Client: The target is a CS domain-containing protein from Clupeocephala, possibly just one domain of it. Its site spans strands, loops and a helical stretch, mixing aromatic and aliphatic side chains with many acidic ones.

The target sequence: MPPIVRPDDCQPAKTLWFDRKKYITINFLVQKATNVQVDIQDTKMILSCKDDDDNNIYNEIEFYDRVHKNDSREKVYDRTINVLIRKMKDNVAWPRLTKDTAKPAWLSVDFDNWRDWEHEEEDGQAEFEQYMDMLSDMKQKGEPPSMDDLDLDSD

The starting minibinder: SGEAEAALRKAVAILMKLLKKEIKEFADDHLPDLSPKNRKKIEELLEIAYNALAAAAKKYGMSVERVERVFYRMMGKIYKKVKRLKKEENQ

A model of the two together, with the target as the first chain:
Amino acid sequence: MPPIVRPDDCQPAKTLWFDRKKYITINFLVQKATNVQVDIQDTKMILSCKDDDDNNIYNEIEFYDRVHKNDSREKVYDRTINVLIRKMKDNVAWPRLTKDTAKPAWLSVDFDNWRDWEHEEEDGQAEFEQYMDMLSDMKQKGEPPSMDDLDLDSD
Amino acid sequence: SGEAEAALRKAVAILMKLLKKEIKEFADDHLPDLSPKNRKKIEELLEIAYNALAAAAKKYGMSVERVERVFYRMMGKIYKKVKRLKKEENQ
């Protein structure tokens, strides 16, 4: 694959992500993308394409952890470029998509698809107990909003 | 040791500043179409969650990665409440 070169005049696409046990899903919000090039490496990925208005789109992400590049793929849709990344370590939740804690402004968590999959398994019990302790401490420090507003069991 | 504890506390303090920016982004992205009453309710909940996480991080000596993961678990639960409120406002 020829190396992807960053265009002189480019802009990043807004990007949404979420993790699961085996995969990271990344959606780059690009309308009717053309000339799509996606390079997925062991520790990073690069997207280059053109959007519907012929703007140069370029995004680079250094991953939090290593991935299986050969088990990863992209698909181009009318309104998004969907990238599925196979995590090197199954069952290890990524606290962020990026190696750096300071993320790019164009990157956000996809809360519509976010799941607390660790907590749904017994291995997440210790973090759940710490969360319950935080709620208890919060209640003792004043009159927070009702615990009804943080219904932990209703979903 | 005392040096390791201090380095952890500094790293978490830096993270908490970044997470405050994340809360601002969350609010800008997801709250504008809520009624003013419900928006204020969620904003207060975000403030309480932020302060609770900061206190817990200090109390339990939480790593940067653990603080980030717990933060997004709290944000995920708050997001679900935002969705319910939007649905109720639209019937």

Consultant: All structures and outcomes here are model predictions, untested by experiment. Each variant swaps binder residues in the incumbent, the best design so far.

Client: Asp29 in binder helix 1 grazes target Lys14 and Ser108, and Leu53 in helix 2 grazes target Met134. How would Asp29Phe with Leu53Pro fare?

Consultant: Likely far worse than the incumbent, with no reliable pose. Proline may break helix 2, but the two swaps aren't separated.

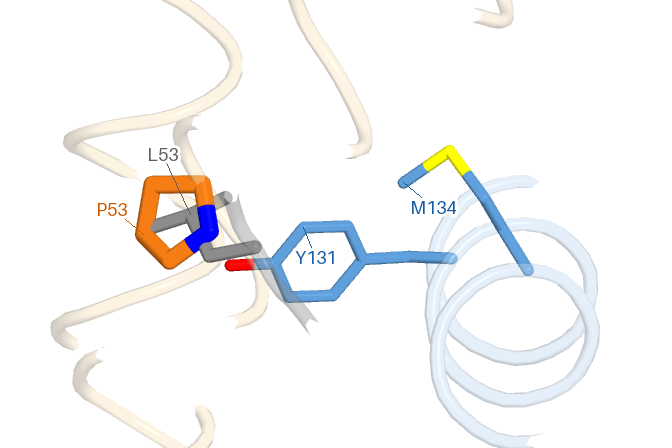
Leu53Pro, with the old side chain gray, the new one orange, and target Tyr131 and Met134 blue. In every panel, a dashed line is a polar contact in that particular model; the description keeps to bonds found in a majority of the models.

Client: Tyr79 in helix 3 rests against target Phe111 and Asp112, hydrogen-bonding to the latter. Does Tyr79Val leave binding intact?

Consultant: No, predicted binding suffers badly, and no dependable pose emerges. Valine probably lacks the reach, and its side chain cannot hydrogen-bond.

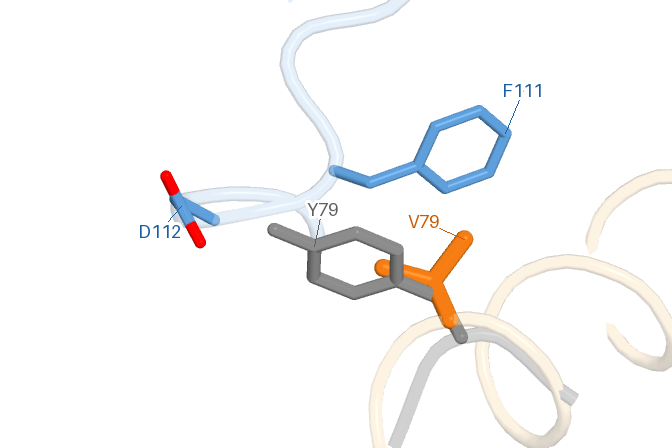
Tyr79Val laid onto the earlier pose, beside target Phe111 and Asp112.

Client: At those same contacts, does Tyr79His improve or worsen binding?

Consultant: It worsens predicted binding sharply, again leaving the placement uncertain. A smaller polar ring seems a poor substitute for tyrosine.

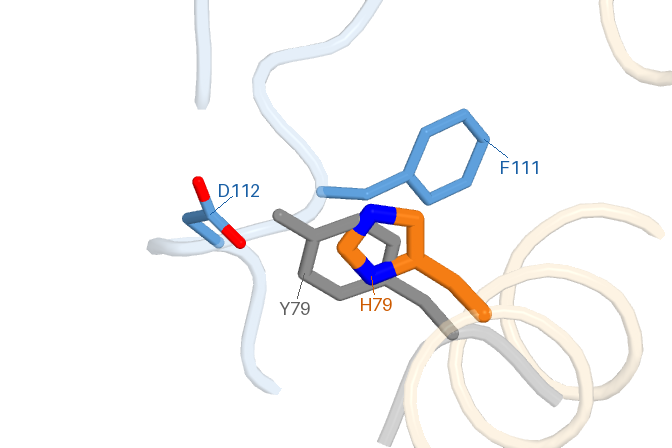
Tyr79His beside target Phe111 and Asp112.

Client: Lys81 in helix 3 has no stable target contact. How does Lys81Tyr stack up against the incumbent?

Consultant: Behind it, as modelled. The tyrosine meets target Lys139, but the pose shifts, and binder Leu18 and Ile48 lose target Ala102 and Pro145 respectively. Those losses may outweigh the gain.

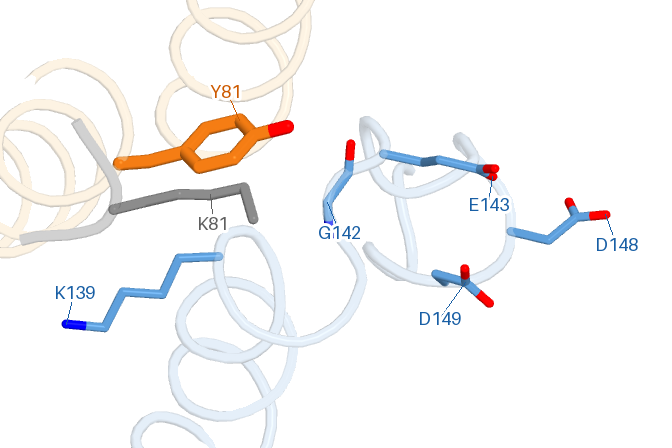
Lys81Tyr with target Lys139, Glu143 and Asp148.

Client: Glu68 in helix 3 lies against target Pro95 and Arg96, salt-bridging the arginine. Does Glu68Tyr improve binding?

Consultant: No, predicted binding is worse. Tyrosine keeps only Pro95, the pose moves, and bridges to target Lys103 and Glu118 also go. New hydrogen bonds elsewhere apparently don't repay the lost charge pairing.

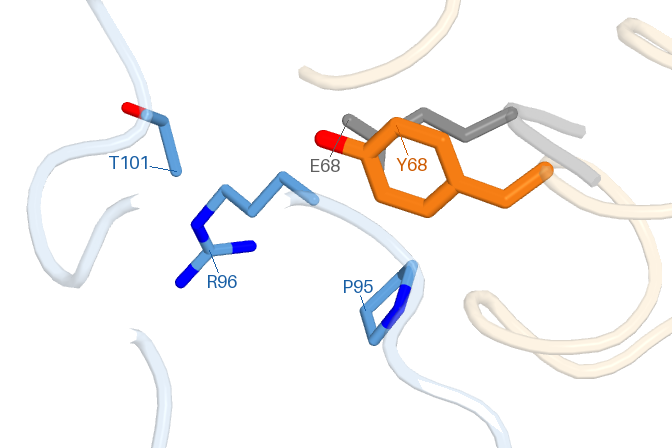
Glu68Tyr with target Pro95, Arg96 and Thr101.

Client: Gly76 in helix 3 just brushes target Phe111 and Trp114. Were the binder to carry Gly76Phe, how would it fare?

Consultant: Likely better. The pose shifts and phenylalanine settles against both rings, plausibly filling space that glycine leaves empty. This variant becomes the incumbent.

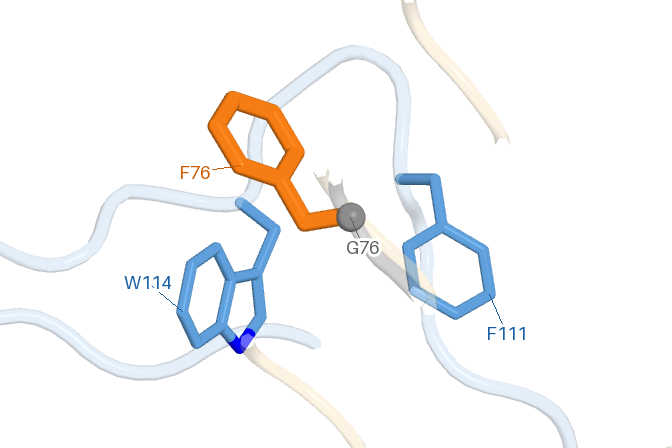
Gly76Phe with target Phe111 and Trp114.

Client: Glu47 in helix 2 has no lasting target partner. Does Glu47Gln leave binding intact?

Consultant: Yes, essentially untouched in the prediction, though the pose moves. Glutamine finds no partner either, so this charge seems unimportant. The incumbent stays.

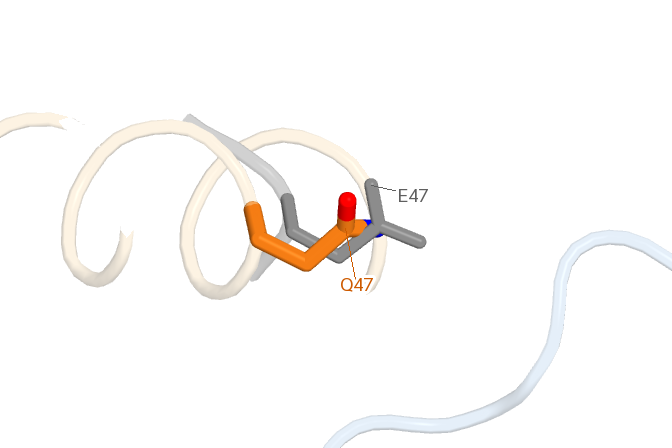
Glu47Gln, with no target residue close enough to draw.

Client: Tyr60 in helix 2 lacks steady target contact, while Met75 in helix 3 leans on target Phe111. Does Tyr60Asn with Met75Phe improve or worsen binding?

Consultant: It greatly worsens predicted binding, with no trustworthy pose. A rigid ring at 75 might crowd Phe111, but either swap could be responsible.

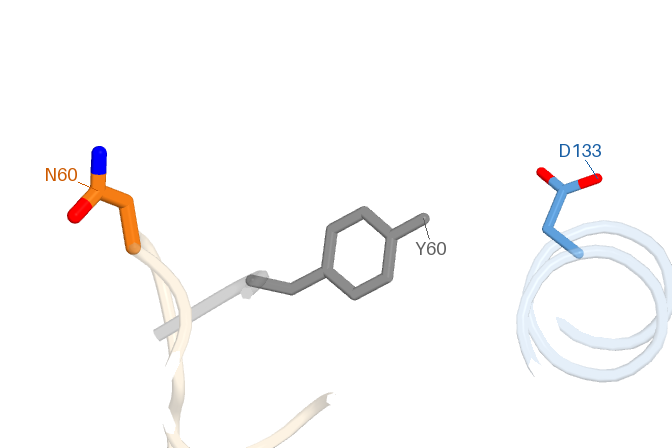
Tyr60Asn laid onto the earlier pose, with target Asp133.

Client: Binder Tyr79 still touches target Phe111 and hydrogen-bonds to Asp112. How does Tyr79His stack up with binder Phe76 present?

Consultant: Behind the incumbent, by prediction. Histidine touches both target residues but loses the hydrogen bond, suggesting that the reach of tyrosine's hydroxyl matters.

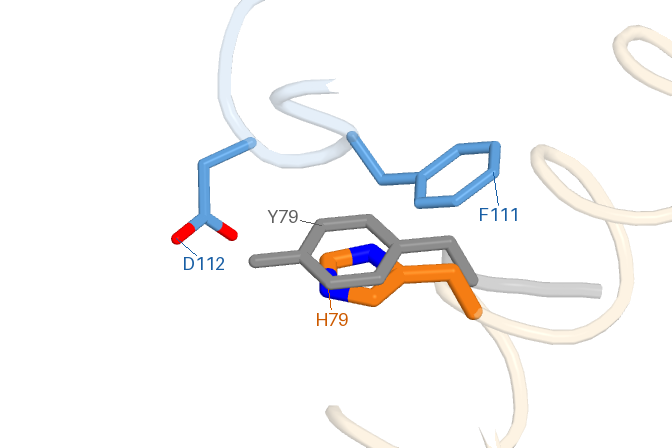
Tyr79His with target Phe111 and Asp112.

Client: Phe26 in helix 1 contacts target Phe111. Arg69 in helix 3 touches target Ala93 and salt-bridges Asp19 and Glu118. Does Phe26Asn with Arg69Val improve binding?

Consultant: No, it is expected to bind far worse, and no convincing pose appears. Losing aromatic packing and losing charge pairing could each hurt; their shares are unknown.

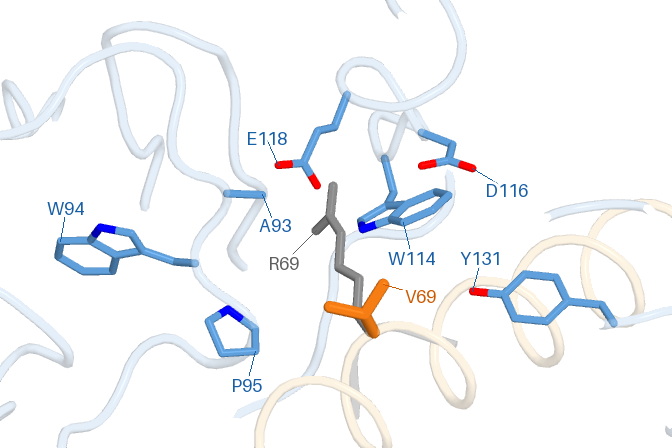
Arg69Val with target Ala93, Trp114, Asp116 and Glu118.

Client: Ile48 in helix 2 sits against target Met138 and Pro145. How would Ile48Tyr fare?

Consultant: Likely on par with the incumbent, which stays. Tyrosine contacts target Pro144 instead, binder Arg73 gains target His119, and binder Asp29 loses a bridge to target Lys14. It looks like an even trade.

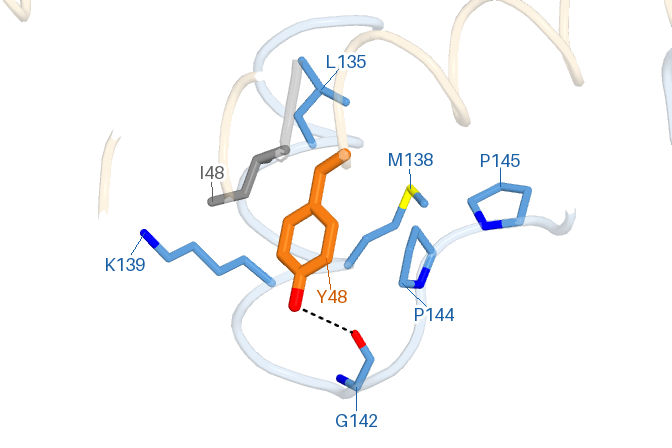
Ile48Tyr with target Met138, Pro144 and Pro145.

Client: Ala6 in helix 1 has no regular target contact, and Lys77 in helix 3 skims target Phe128. Does Ala6Glu with Lys77Tyr leave binding intact?

Consultant: Yes, and predicted binding improves greatly. Tyr77 lies against target Glu129, Met132 and Asp133, hydrogen-bonding to Asp133. The pose shifts, bringing binder Ile48 and Ala52 onto target Leu135, and Ala52 onto Pro144, though the bridge to target Lys14 goes.

Tyrosine's ring and hydroxyl plausibly suit this partly greasy, partly acidic helix. Binder Glu6 finds no partner, but no variant isolates either swap. Both join Phe76 in the incumbent.

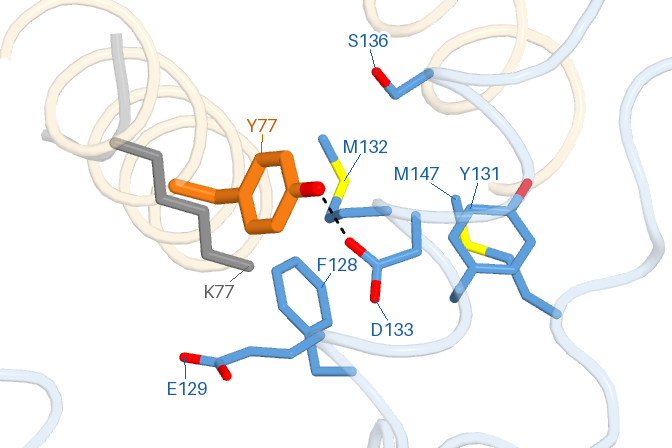
Lys77Tyr with target Phe128, Glu129, Met132 and Asp133.

Client: Arg73 in helix 3 touches target His119 and Phe128 and salt-bridges Asp116; binder Phe76 meets target Phe111 and Trp114. Does Arg73Ile with Phe76Tyr improve or worsen binding?

Consultant: It worsens modelled binding severely. Tyr76 keeps both partners, while Ile73 touches target Trp114, Asp116 and Tyr131 without a bridge. Binder Arg69 takes up Asp116, but the pose shifts and helix 2 loses packing. The missing arginine may be the cause, though the added hydroxyl could contribute.

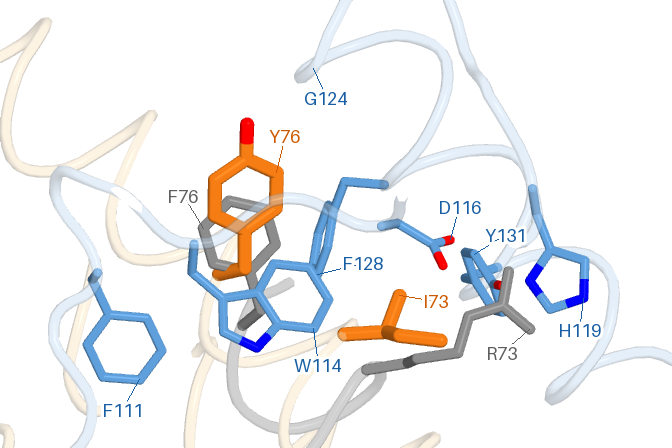
Arg73Ile and Phe76Tyr with target Phe111, Trp114, Asp116 and Tyr131.

Client: Lys37 and Lys41 in helix 2 hold no steady target contacts. How does Lys37Glu with Lys41Glu stack up?

Consultant: Roughly level in the predictions, so neither is kept. Glu37 stays free, Glu41 grazes target Ser136, and binder Val70 gains target Phe128, apparently to little effect.

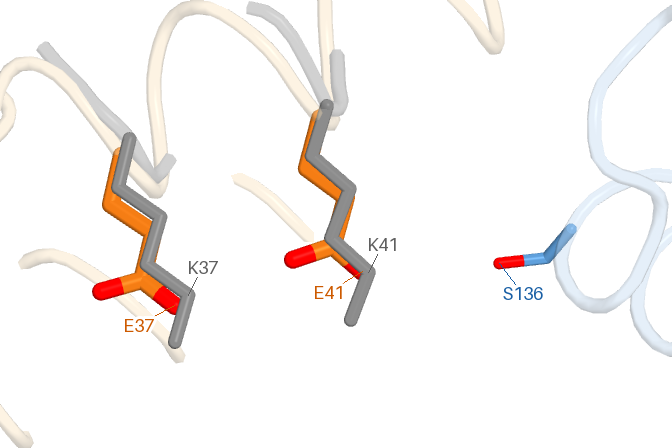
Lys41Glu and Lys37Glu with target Ser136.

Client: Does Lys41Glu alone, replacing that unengaged lysine, improve binding?

Consultant: No, it is predicted to be roughly neutral. The Val70 contact recurs, but the glutamate has no stable partner, probably why reversing the charge matters little.

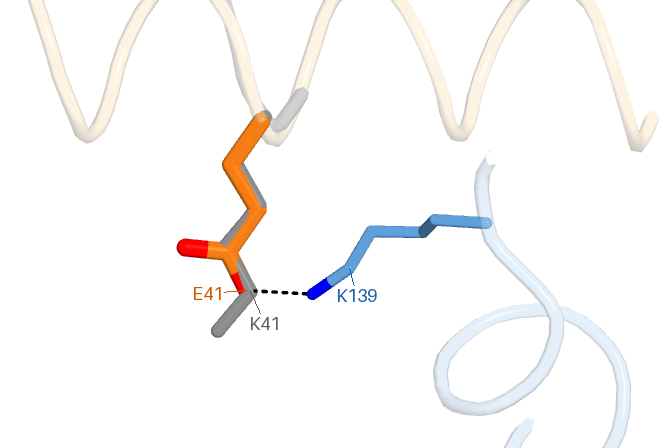
Lys41Glu with target Lys139.

Client: Arg84 in helix 3 has no persistent target contact. How would Arg84Lys fare?

Consultant: Likely on par. Lysine keeps the charge and stays unengaged. Binder Arg66 gains a hydrogen bond to the backbone of target Asp153 while binder Glu65 loses its bridge to target Arg96, perhaps cancelling out.

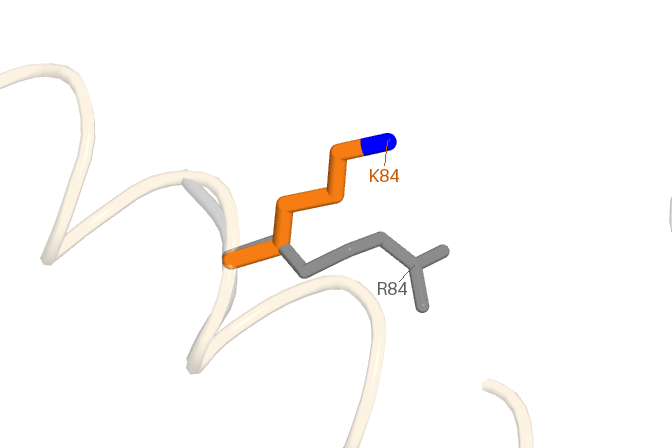
Arg84Lys, with no target residue near enough to show.

Client: Does Lys37Glu alone, at another position without a target partner, leave binding intact?

Consultant: Yes, computed binding is essentially untouched. Glutamate doesn't engage the target either, and the incumbent stands.

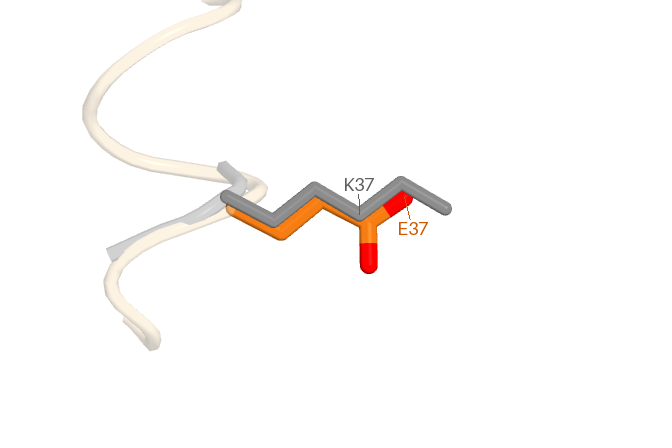
Lys37Glu, with no target residue within drawing range.

Client: Binder Tyr60 now lies against target Met147, Asp148 and Leu152, hydrogen-bonding to Ser146 and Asp148. Binder Arg73 still bridges target Asp116 and touches His119 and Phe128. Does Tyr60Asn with Arg73Tyr improve or worsen binding?

Consultant: It worsens predicted binding greatly. Asn60 keeps only a hydrogen bond to Asp148. Tyr73 touches target Trp114, Asp116, Phe128 and Leu152 and hydrogen-bonds to Asp116 and His119, but the salt bridge goes, as does binder Glu65's to target Arg96. Lost packing, lost charge or both could explain it.

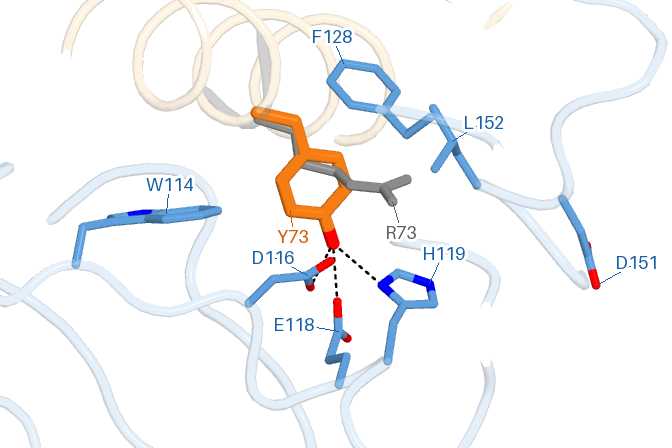
Arg73Tyr with target Trp114, Asp116, His119, Phe128 and Leu152.

Client: Which design is best overall?

Consultant: The one carrying Ala6Glu, Gly76Phe and Lys77Tyr, predicted to bind far better than the start, with a confidently modelled interface.

Its sequence: SGEAEEALRKAVAILMKLLKKEIKEFADDHLPDLSPKNRKKIEELLEIAYNALAAAAKKYGMSVERVERVFYRMMFYIYKKVKRLKKEENQ

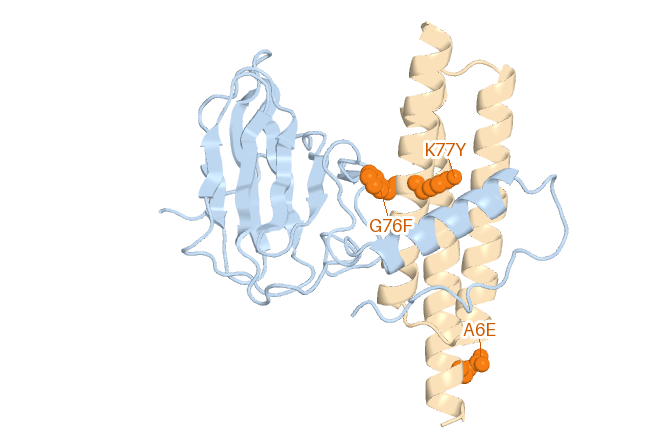
The final complex, with the target pale blue, the binder pale orange and side chains differing from the start as orange spheres.

Client: What does this target want from a binder?

Consultant: The predictions favor an aromatic face on helix 3: Phe76 against target Phe111 and Trp114, Tyr79 bonding to target Asp112, and probably Tyr77 against target Met132 and Asp133. Binder Phe26, Tyr72 and Met75 also surround Phe111, while binder Tyr60 holds the target's acidic tail.

Around that core, they favor complementary charges: binder Glu68 for target Arg96, binder Glu22 and Glu25 for target Lys103, and binder Arg69 and Arg73 for target Asp19, Glu118 and Asp116. Positions 37, 41, 47, 48 and 84 tolerate the swaps tried without gaining from them.

They argue against valine or histidine at 79 and tyrosine at 68 or 81. Proline at 53, or giving up Phe26, Tyr60, Met75 or either of those arginines, also looks risky, though that evidence comes only from paired swaps.